A phenylalanine, the only aromatic residue of the site, sat in a loop between two helices of the target, a phage tail protein from Gammaproteobacteria. Acidic side chains lay before it in the chain, and after it came a helix bearing lysines, arginines and valines.

Target sequence: MAAAALVRRDERLAQAALRIAPLQDAVDTDQAFKAEVQQLRLWKNYRVDLNRIDQQDGFPTSVAWPIEPASSES

Starting minibinder, 79 residues: DEEELRRAVAAIARASRSEIRRLIREGARIARRALRRARSRQERRRYIQLVYRAVSEVYDRFGSIDEADDLFDYVAKYD

Here is the predicted structure of the unmutated complex.
């Protein structure tokens, strides 16, 4: 149960990293606009929550998975 | 103004959980003054970008916190 949950978390962390990288690059090169920083906020919140699933009371059998920002867009 | 803002941004990036709200509030005071005094679009853009770096560091370490969101919202008006 715990190993499977951590594998799932790691898959979602990888997806988040792909979304964060170009947004962070824009910030790091002083090219970011407010929309990109807002997306960066949402994805970094998601990543912080993913790294904390092992601190949930229900971990590993009843994990409250963070909501992916892109799935709620529009 | 720019040098002072850069120091504030560096302090925010290193802040502990107990210090972070205070340091963001101080950085916000500095950023507001710098934006009011900015004499060119380029200078204003540099200040905006420094704040974006600061809040991105906060989000990376702590997620959203109200003081960082308020600072971002203020600065974004100039963007």
């Amino acid at each position: 149960m715990a190993a499977a949950a951590l594998v799932r978390r790691d898959e979602r962390l990888a997806q988040a990293a792909l979304r964060i990288a170009p947004l962070q690059d824009a910030v790091d090169t002083d090219q970011a606009f407010k929309a990109e920083v807002q997306q960066l906020r949402l994805w970094k919140n998601y990543r912080v929550d993913l790294n904390r699933i092992d601190q949930q009371d229900g971990f590993p059998t009843s994990v409250a998975w963070p909501i992916e920002p892109a799935s709620s867009e529009s | 103004d720019e040098e002072e803002l850069r120091r504030a941004v560096a302090a925010i990036a290193r802040a502990s959980r107990s210090e972070i709200r205070r340091l963001i509030r101080e950085g916000a005071r500095i950023a507001r003054r710098a934006l009011r005094r900015a004499r060119s679009r380029q200078e204003r853009r540099r200040y905006i970008q420094l704040v974006y770096r600061a809040v991105s560091e906060v989000y990376d370490r702590f997620g959203s916190i109200d003081e960082a969101d308020d600072l971002f919202d203020y600065v974004a008006k100039y963007d």

Every structure and every effect on binding described here came from computation rather than experiment.

The binder's third helix ran from the loop around that phenylalanine, Phe33, to the target's Lys44 and Arg47, while its fourth helix lay along target residues Lys34 to Arg41. Each step altered the reference, meaning the best binder design up to that point.

## Step 1: Position 60

Asp60→Tyr replaced a third-helix residue that formed salt bridges with the target's Lys44 and Arg47. Predicted binding was greatly reduced, and the change was dropped. The variant could not be placed reliably on the target, probably because a bulky neutral ring was a poor substitute for a small carboxylate beside positive charges.

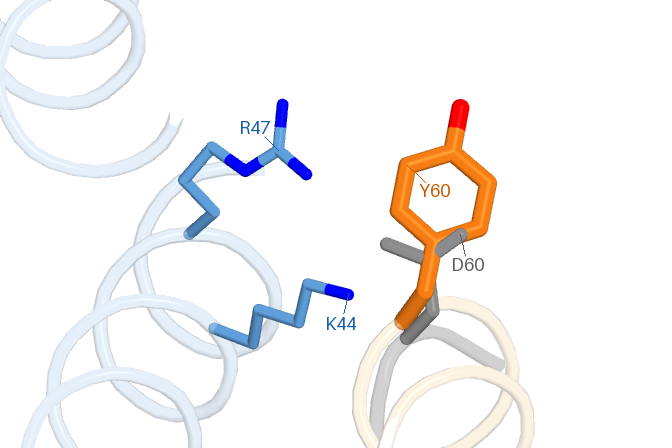
Asp60→Tyr, with the old side chain in gray, the new one in orange, and target Lys44 and Arg47 in blue. Each close-up shows one of several predicted models, with close polar atoms joined by dashes; only those that persist from model to model count as bonds in the text.

## Step 2: Positions 57 and 59

Glu57→Arg came with Tyr59→Trp. The glutamate had no lasting contact, while the tyrosine rested on target Arg41 and Lys44. The pair was computed to be favorable and gave the new reference.

Arg57 met the target's Gln24 and formed a salt bridge with Asp28, despite the like charge of nearby Lys44. Trp59 kept the tyrosine's partners and reached target Val37. The binder also gained a hydrogen bond from its Ser56 to Gln24 and a salt bridge from its Asp73 to Arg41. Charge pairing, the broader ring or both may have helped.

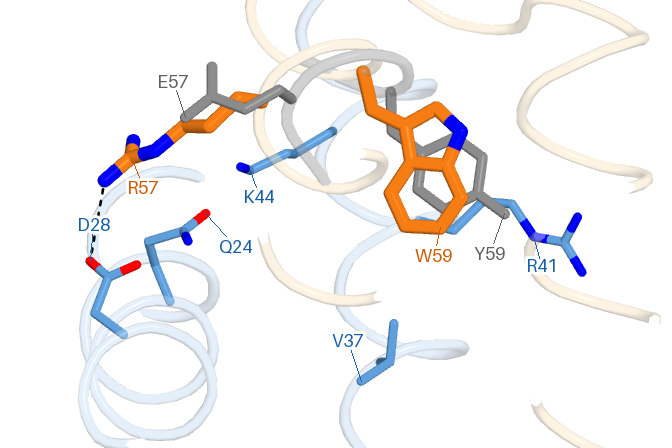
Tyr59→Trp and Glu57→Arg with target Gln24, Asp28, Val37, Arg41 and Lys44.

## Step 3: Positions 52 and 62

Tyr52→Gly removed a ring lying against target Phe33, Lys34 and Val37, and Phe62→Gly removed one that only grazed the target's Arg52. The variant scored far below the reference and had no dependable binding mode. Lost packing and glycine's tendency to loosen helices were both plausible causes.

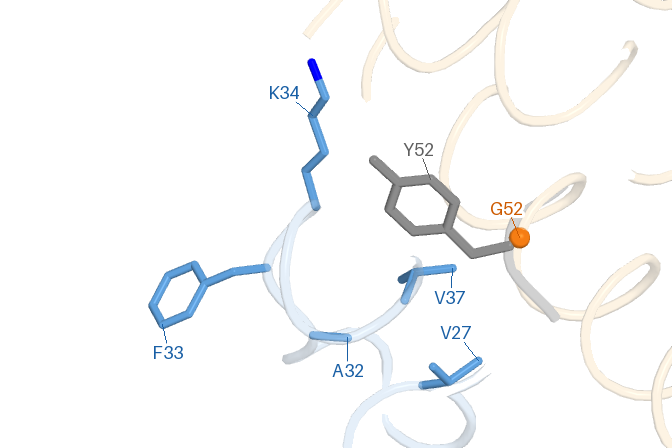
Tyr52→Gly beside target Phe33, Lys34 and Val37.

## Step 4: Position 52

Tyr52→Leu altered the same contact with target Phe33, Lys34 and Val37. Predicted binding was reduced, so tyrosine stayed. Leucine still touched Lys34 and Val37 but missed Phe33, and binder Arg45 and Ser56 lost their hydrogen bonds to the target. The tyrosine probably seated the helix better than a shorter, branched side chain could.

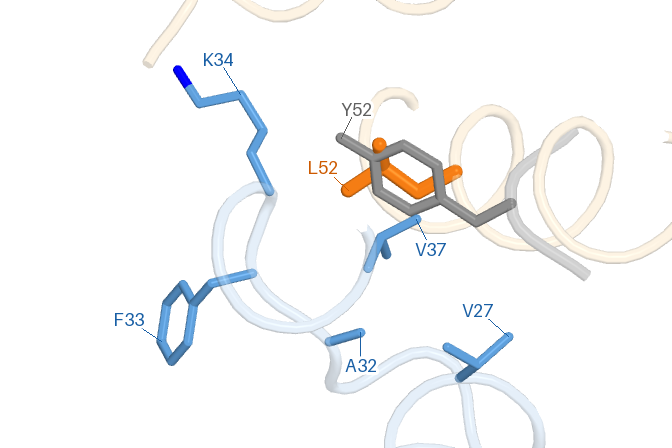
Tyr52→Leu near target Phe33, Lys34 and Val37.

## Step 5: Positions 59 and 70

Trp59→Tyr restored the original residue where tryptophan covered target Val37, Arg41 and Lys44, and Asp70→Arg reversed a charge with no stable target partner. The result was expected to be a weaker binder and was set aside. Tyr59 fell short of Val37, and Arg70 found no partner either. This suggested a benefit from the larger ring, although the charge reversal may also have mattered.

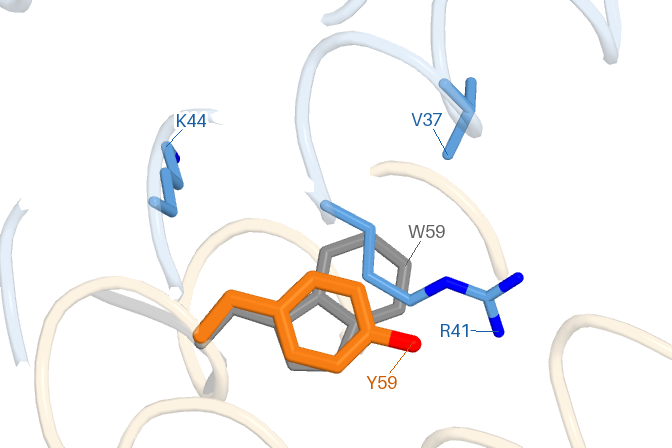
Trp59→Tyr with target Val37, Arg41 and Lys44.

## Step 6: Positions 59 and 72

Trp59→Gln and Phe72→His replaced rings that both lay on target Val37 and Arg41, the first also touching Lys44 and the second Gln38. Together they were computed to be highly unfavorable. Gln59 left Val37 and hydrogen-bonded to the target's Asn45 and Arg41 backbone, while His72 left Gln38 and hydrogen-bonded to Arg41. These polar contacts apparently could not repay the loss of nonpolar surface.

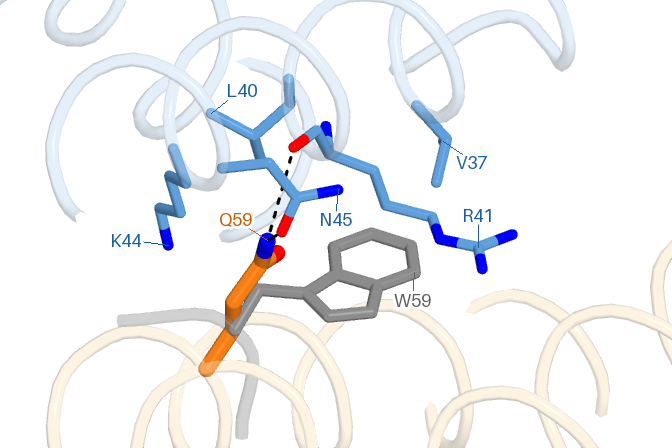
Trp59→Gln among target Val37, Arg41, Lys44 and Asn45.

## Step 7: Position 79

Asp79→Glu lengthened the binder's terminal residue, which hydrogen-bonded to the backbone of target Lys34. Predicted binding was improved, and the change joined the reference. Glu79 kept that bond and also settled against the target's Phe33 and Lys34. The extra methylene probably supplied the reach, outweighing a hydrogen bond lost between binder Arg45 and target Ala32.

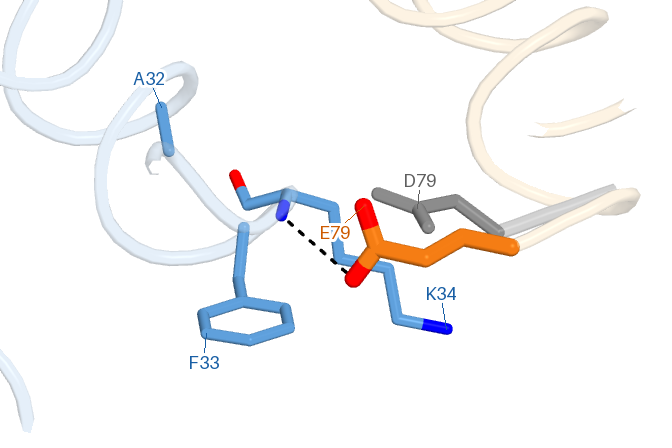
Asp79→Glu beside target Ala32, Phe33 and Lys34.

## Step 8: Position 72

Phe72→Trp enlarged a fourth-helix ring then touching target Lys34, Val37, Gln38 and Arg41. The variant scored below the reference. Tryptophan kept all those partners and added a hydrogen bond to Gln38, so the contacts did not explain the decline.

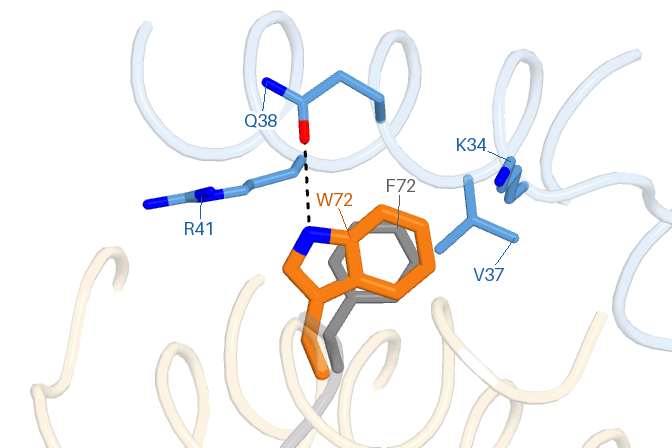
Phe72→Trp with target Lys34, Val37, Gln38 and Arg41.

## Step 9: Positions 52 and 60

Tyr52→Leu, over target Lys34 and Val37, was combined with Asp60→Glu, at the salt bridges to target Lys44 and Arg47. Predicted binding was sharply reduced, no convincing complex emerged, and neither change was kept. Leucine alone had cost less in step 4, suggesting that the longer acid added to the harm despite retaining its charge.

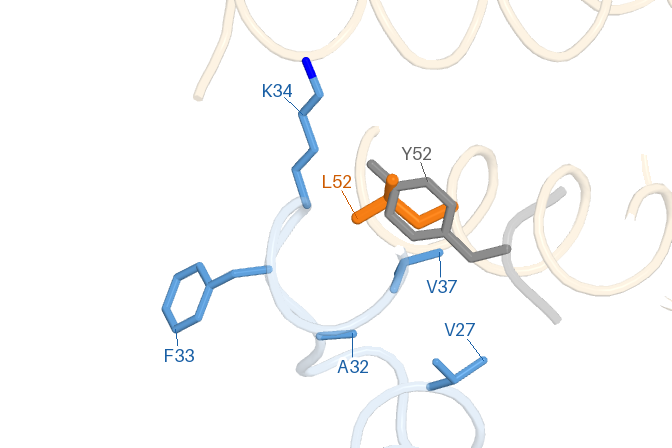
Tyr52→Leu alongside target Phe33, Lys34 and Val37.

## Step 10: Positions 60 and 64

Asp60→Pro removed the acid paired with target Lys44 and Arg47, and Ser64→Gly altered a loop residue whose backbone hydrogen-bonded to target Asn45. The variant scored far below the reference. Pro60 still touched Lys44, but the salt bridges and the Asn45 bond vanished, as did the hydrogen bonds of binder Ser56. Besides removing a charge, proline may have distorted the helix.

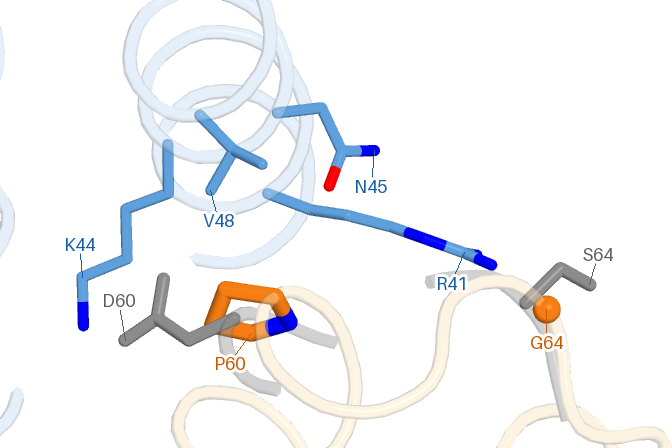
Asp60→Pro and Ser64→Gly near target Lys44 and Asn45, with the old binder laid onto the new pose.

## Step 11: Position 76

Ala76→Tyr put a large ring where a methyl group met target Lys34. The change was computed to be unfavorable and was discarded. Tyr76 kept the contact and added a backbone hydrogen bond, but binder Phe72 lost Lys34, and binder Glu79 lost its hydrogen bond and its hold on target Phe33. The ring seemed to crowd out its neighbors.

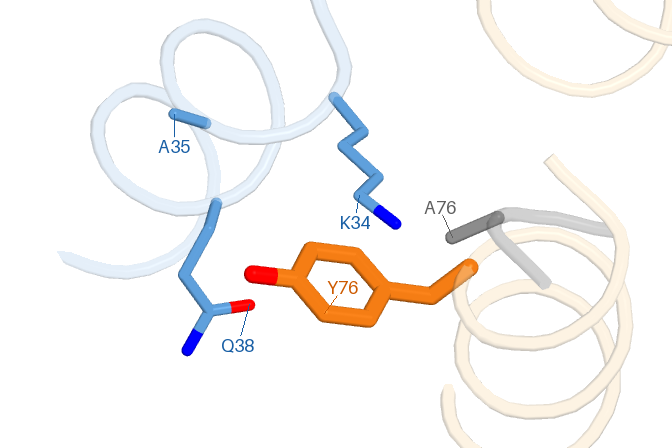
Ala76→Tyr with target Lys34, Ala35 and Gln38.

## Step 12: Positions 64 and 73

Ser64→Arg and Asp73→Phe replaced, respectively, the residue whose backbone bonded to target Asn45 and an acid paired with target Arg41. The result was expected to be a stronger binder and became the reference. Arg64 only brushed Asn45, whereas Phe73 lay against Arg41. With binder Asp69 already pairing with that arginine, a ring may have been more useful than another acid, though neither change was tested alone.

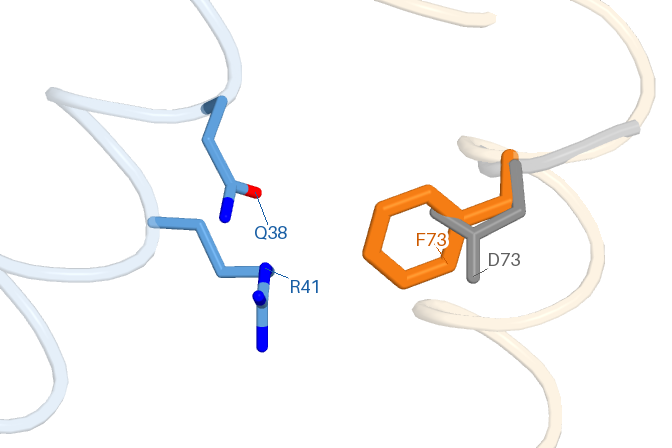
Asp73→Phe beside target Gln38 and Arg41.

## Step 13: Positions 63 and 69

Gly63→Met added a side chain where the binder's loop skimmed target Asn45 and Val48, and Asp69→Glu lengthened the acid paired with target Arg41. The pair scored below the reference. Met63 reached the target's Val48 and Arg52, and Glu69 kept the salt bridge while adding packing on Arg41, so the contacts offered no clear reason.

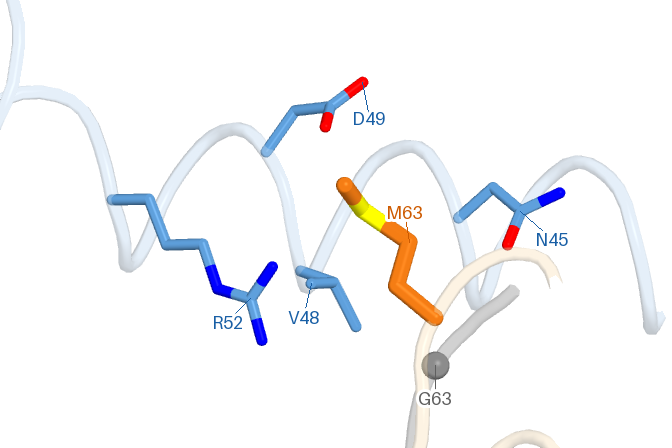
Gly63→Met near target Asn45, Val48 and Arg52.

## Step 14: Positions 52 and 53

Tyr52→Phe took the hydroxyl from the ring on target Lys34 and Val37. Arg53→Asn shortened a residue that leaned on target Val27 and formed a salt bridge with Asp30. Predicted binding was greatly reduced, the binder's placement became uncertain, and both changes were dropped. Losing the arginine's charge and reach was a plausible, though unisolated, cause.

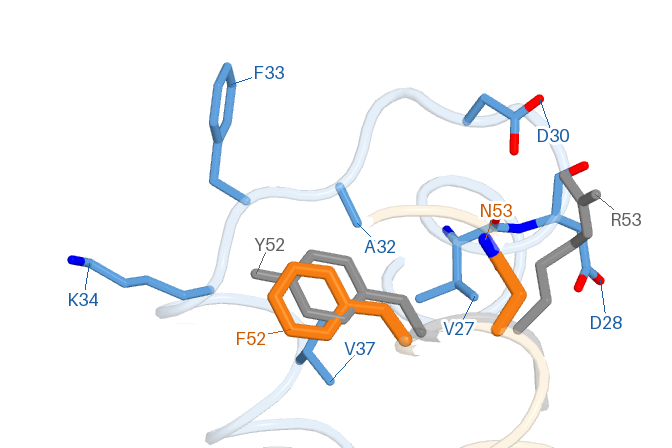
Arg53→Asn and Tyr52→Phe, laid onto the earlier design's pose, with target Val27, Asp30, Lys34 and Val37.

## Step 15: Positions 45 and 52

Arg45→Phe altered a residue at the fringe of the target's loop, and Tyr52→Phe again trimmed the ring on target Lys34 and Val37. This variant scored below the reference. Phe45 met target Asp30, and Phe52 added target Ala32 to the tyrosine's partners, but binder Phe72 slipped off Lys34. The cause was unclear, although the milder loss hinted that Arg53→Asn had contributed in step 14.

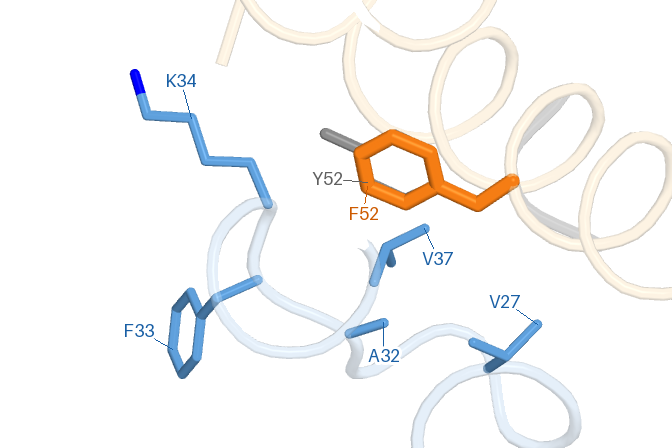
Tyr52→Phe with target Ala32, Lys34 and Val37.

## Step 16: Positions 64 and 79

Arg64→Pro replaced a residue in glancing contact with target Asn45, and Glu79→Trp replaced the acid that held target Phe33 and Lys34. The combination was computed to be strongly unfavorable and was not retained. Pro64 fitted against the target's Asn45 and Val48, but Trp79 kept only Phe33. Releasing Lys34 and its backbone hydrogen bond may have been costly, as may stiffening the binder's loop.

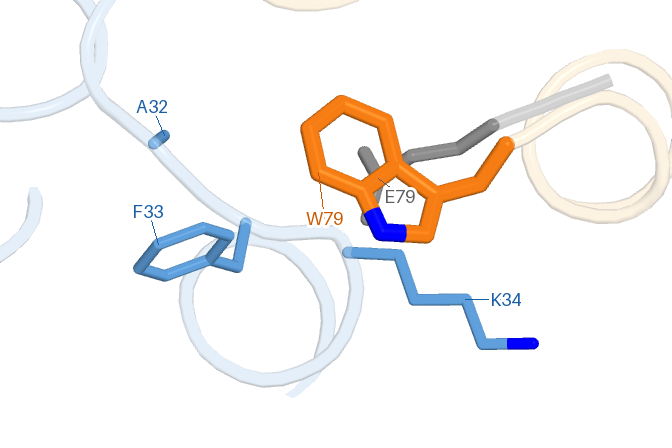
Glu79→Trp beside target Ala32, Phe33 and Lys34.

## Step 17: Positions 52 and 73

Tyr52→Lys replaced the ring on target Lys34 and Val37, and Phe73→Met the ring on target Arg41. The variant was expected to be a far weaker binder, and no trustworthy arrangement was found for it. A positive charge near Lys34 may have been repelled, compounding the loss of aromatic packing.

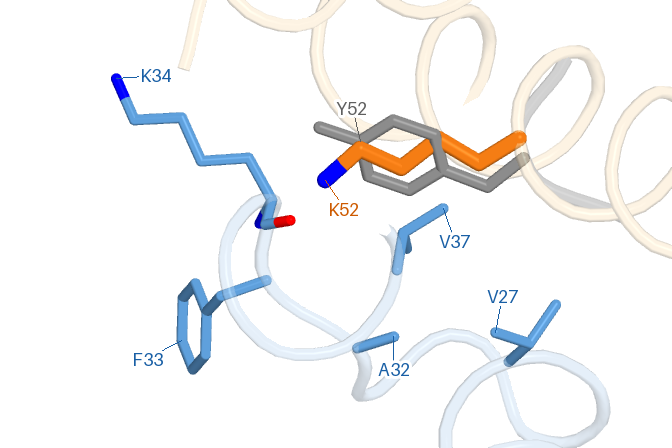
Tyr52→Lys, laid onto the earlier design's pose, near target Phe33, Lys34 and Val37.

## The resulting design

The best design was the reference from step 12, which carried Glu57→Arg, Tyr59→Trp, Ser64→Arg, Asp73→Phe and Asp79→Glu. It scored far above the start, and its interface was predicted with confidence.

Final sequence: DEEELRRAVAAIARASRSEIRRLIREGARIARRALRRARSRQERRRYIQLVYRAVSRVWDRFGRIDEADDLFFYVAKYE

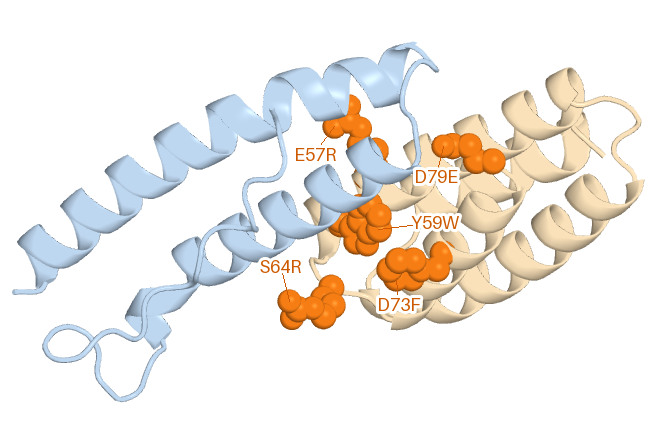
The final complex, with the target in pale blue, the binder in pale orange and side chains that differ from the start as orange spheres.

The predictions favored aromatic rings over the target's Val37 and the long side chains of Lys34, Arg41 and Lys44. Binder Tyr52, Trp59, Phe72 and Phe73 supplied them, although only positions 52 and 72 were probed singly. Complementary charges surrounded this patch: binder Asp60 faced target Lys44 and Arg47, binder Asp69 faced Arg41, and binder Arg53 and Arg57 faced Asp30 and Asp28. A small residue was preferred at position 76, and at 79 a glutamate, long enough to reach target Phe33 while bonding to the Lys34 backbone.

The predictions argued against replacing the binder's Tyr52 or Asp60, enlarging positions 72 or 76, exchanging interface rings for polar side chains, and putting glycine or proline into the third helix. Added contacts alone were no assurance of better predicted binding.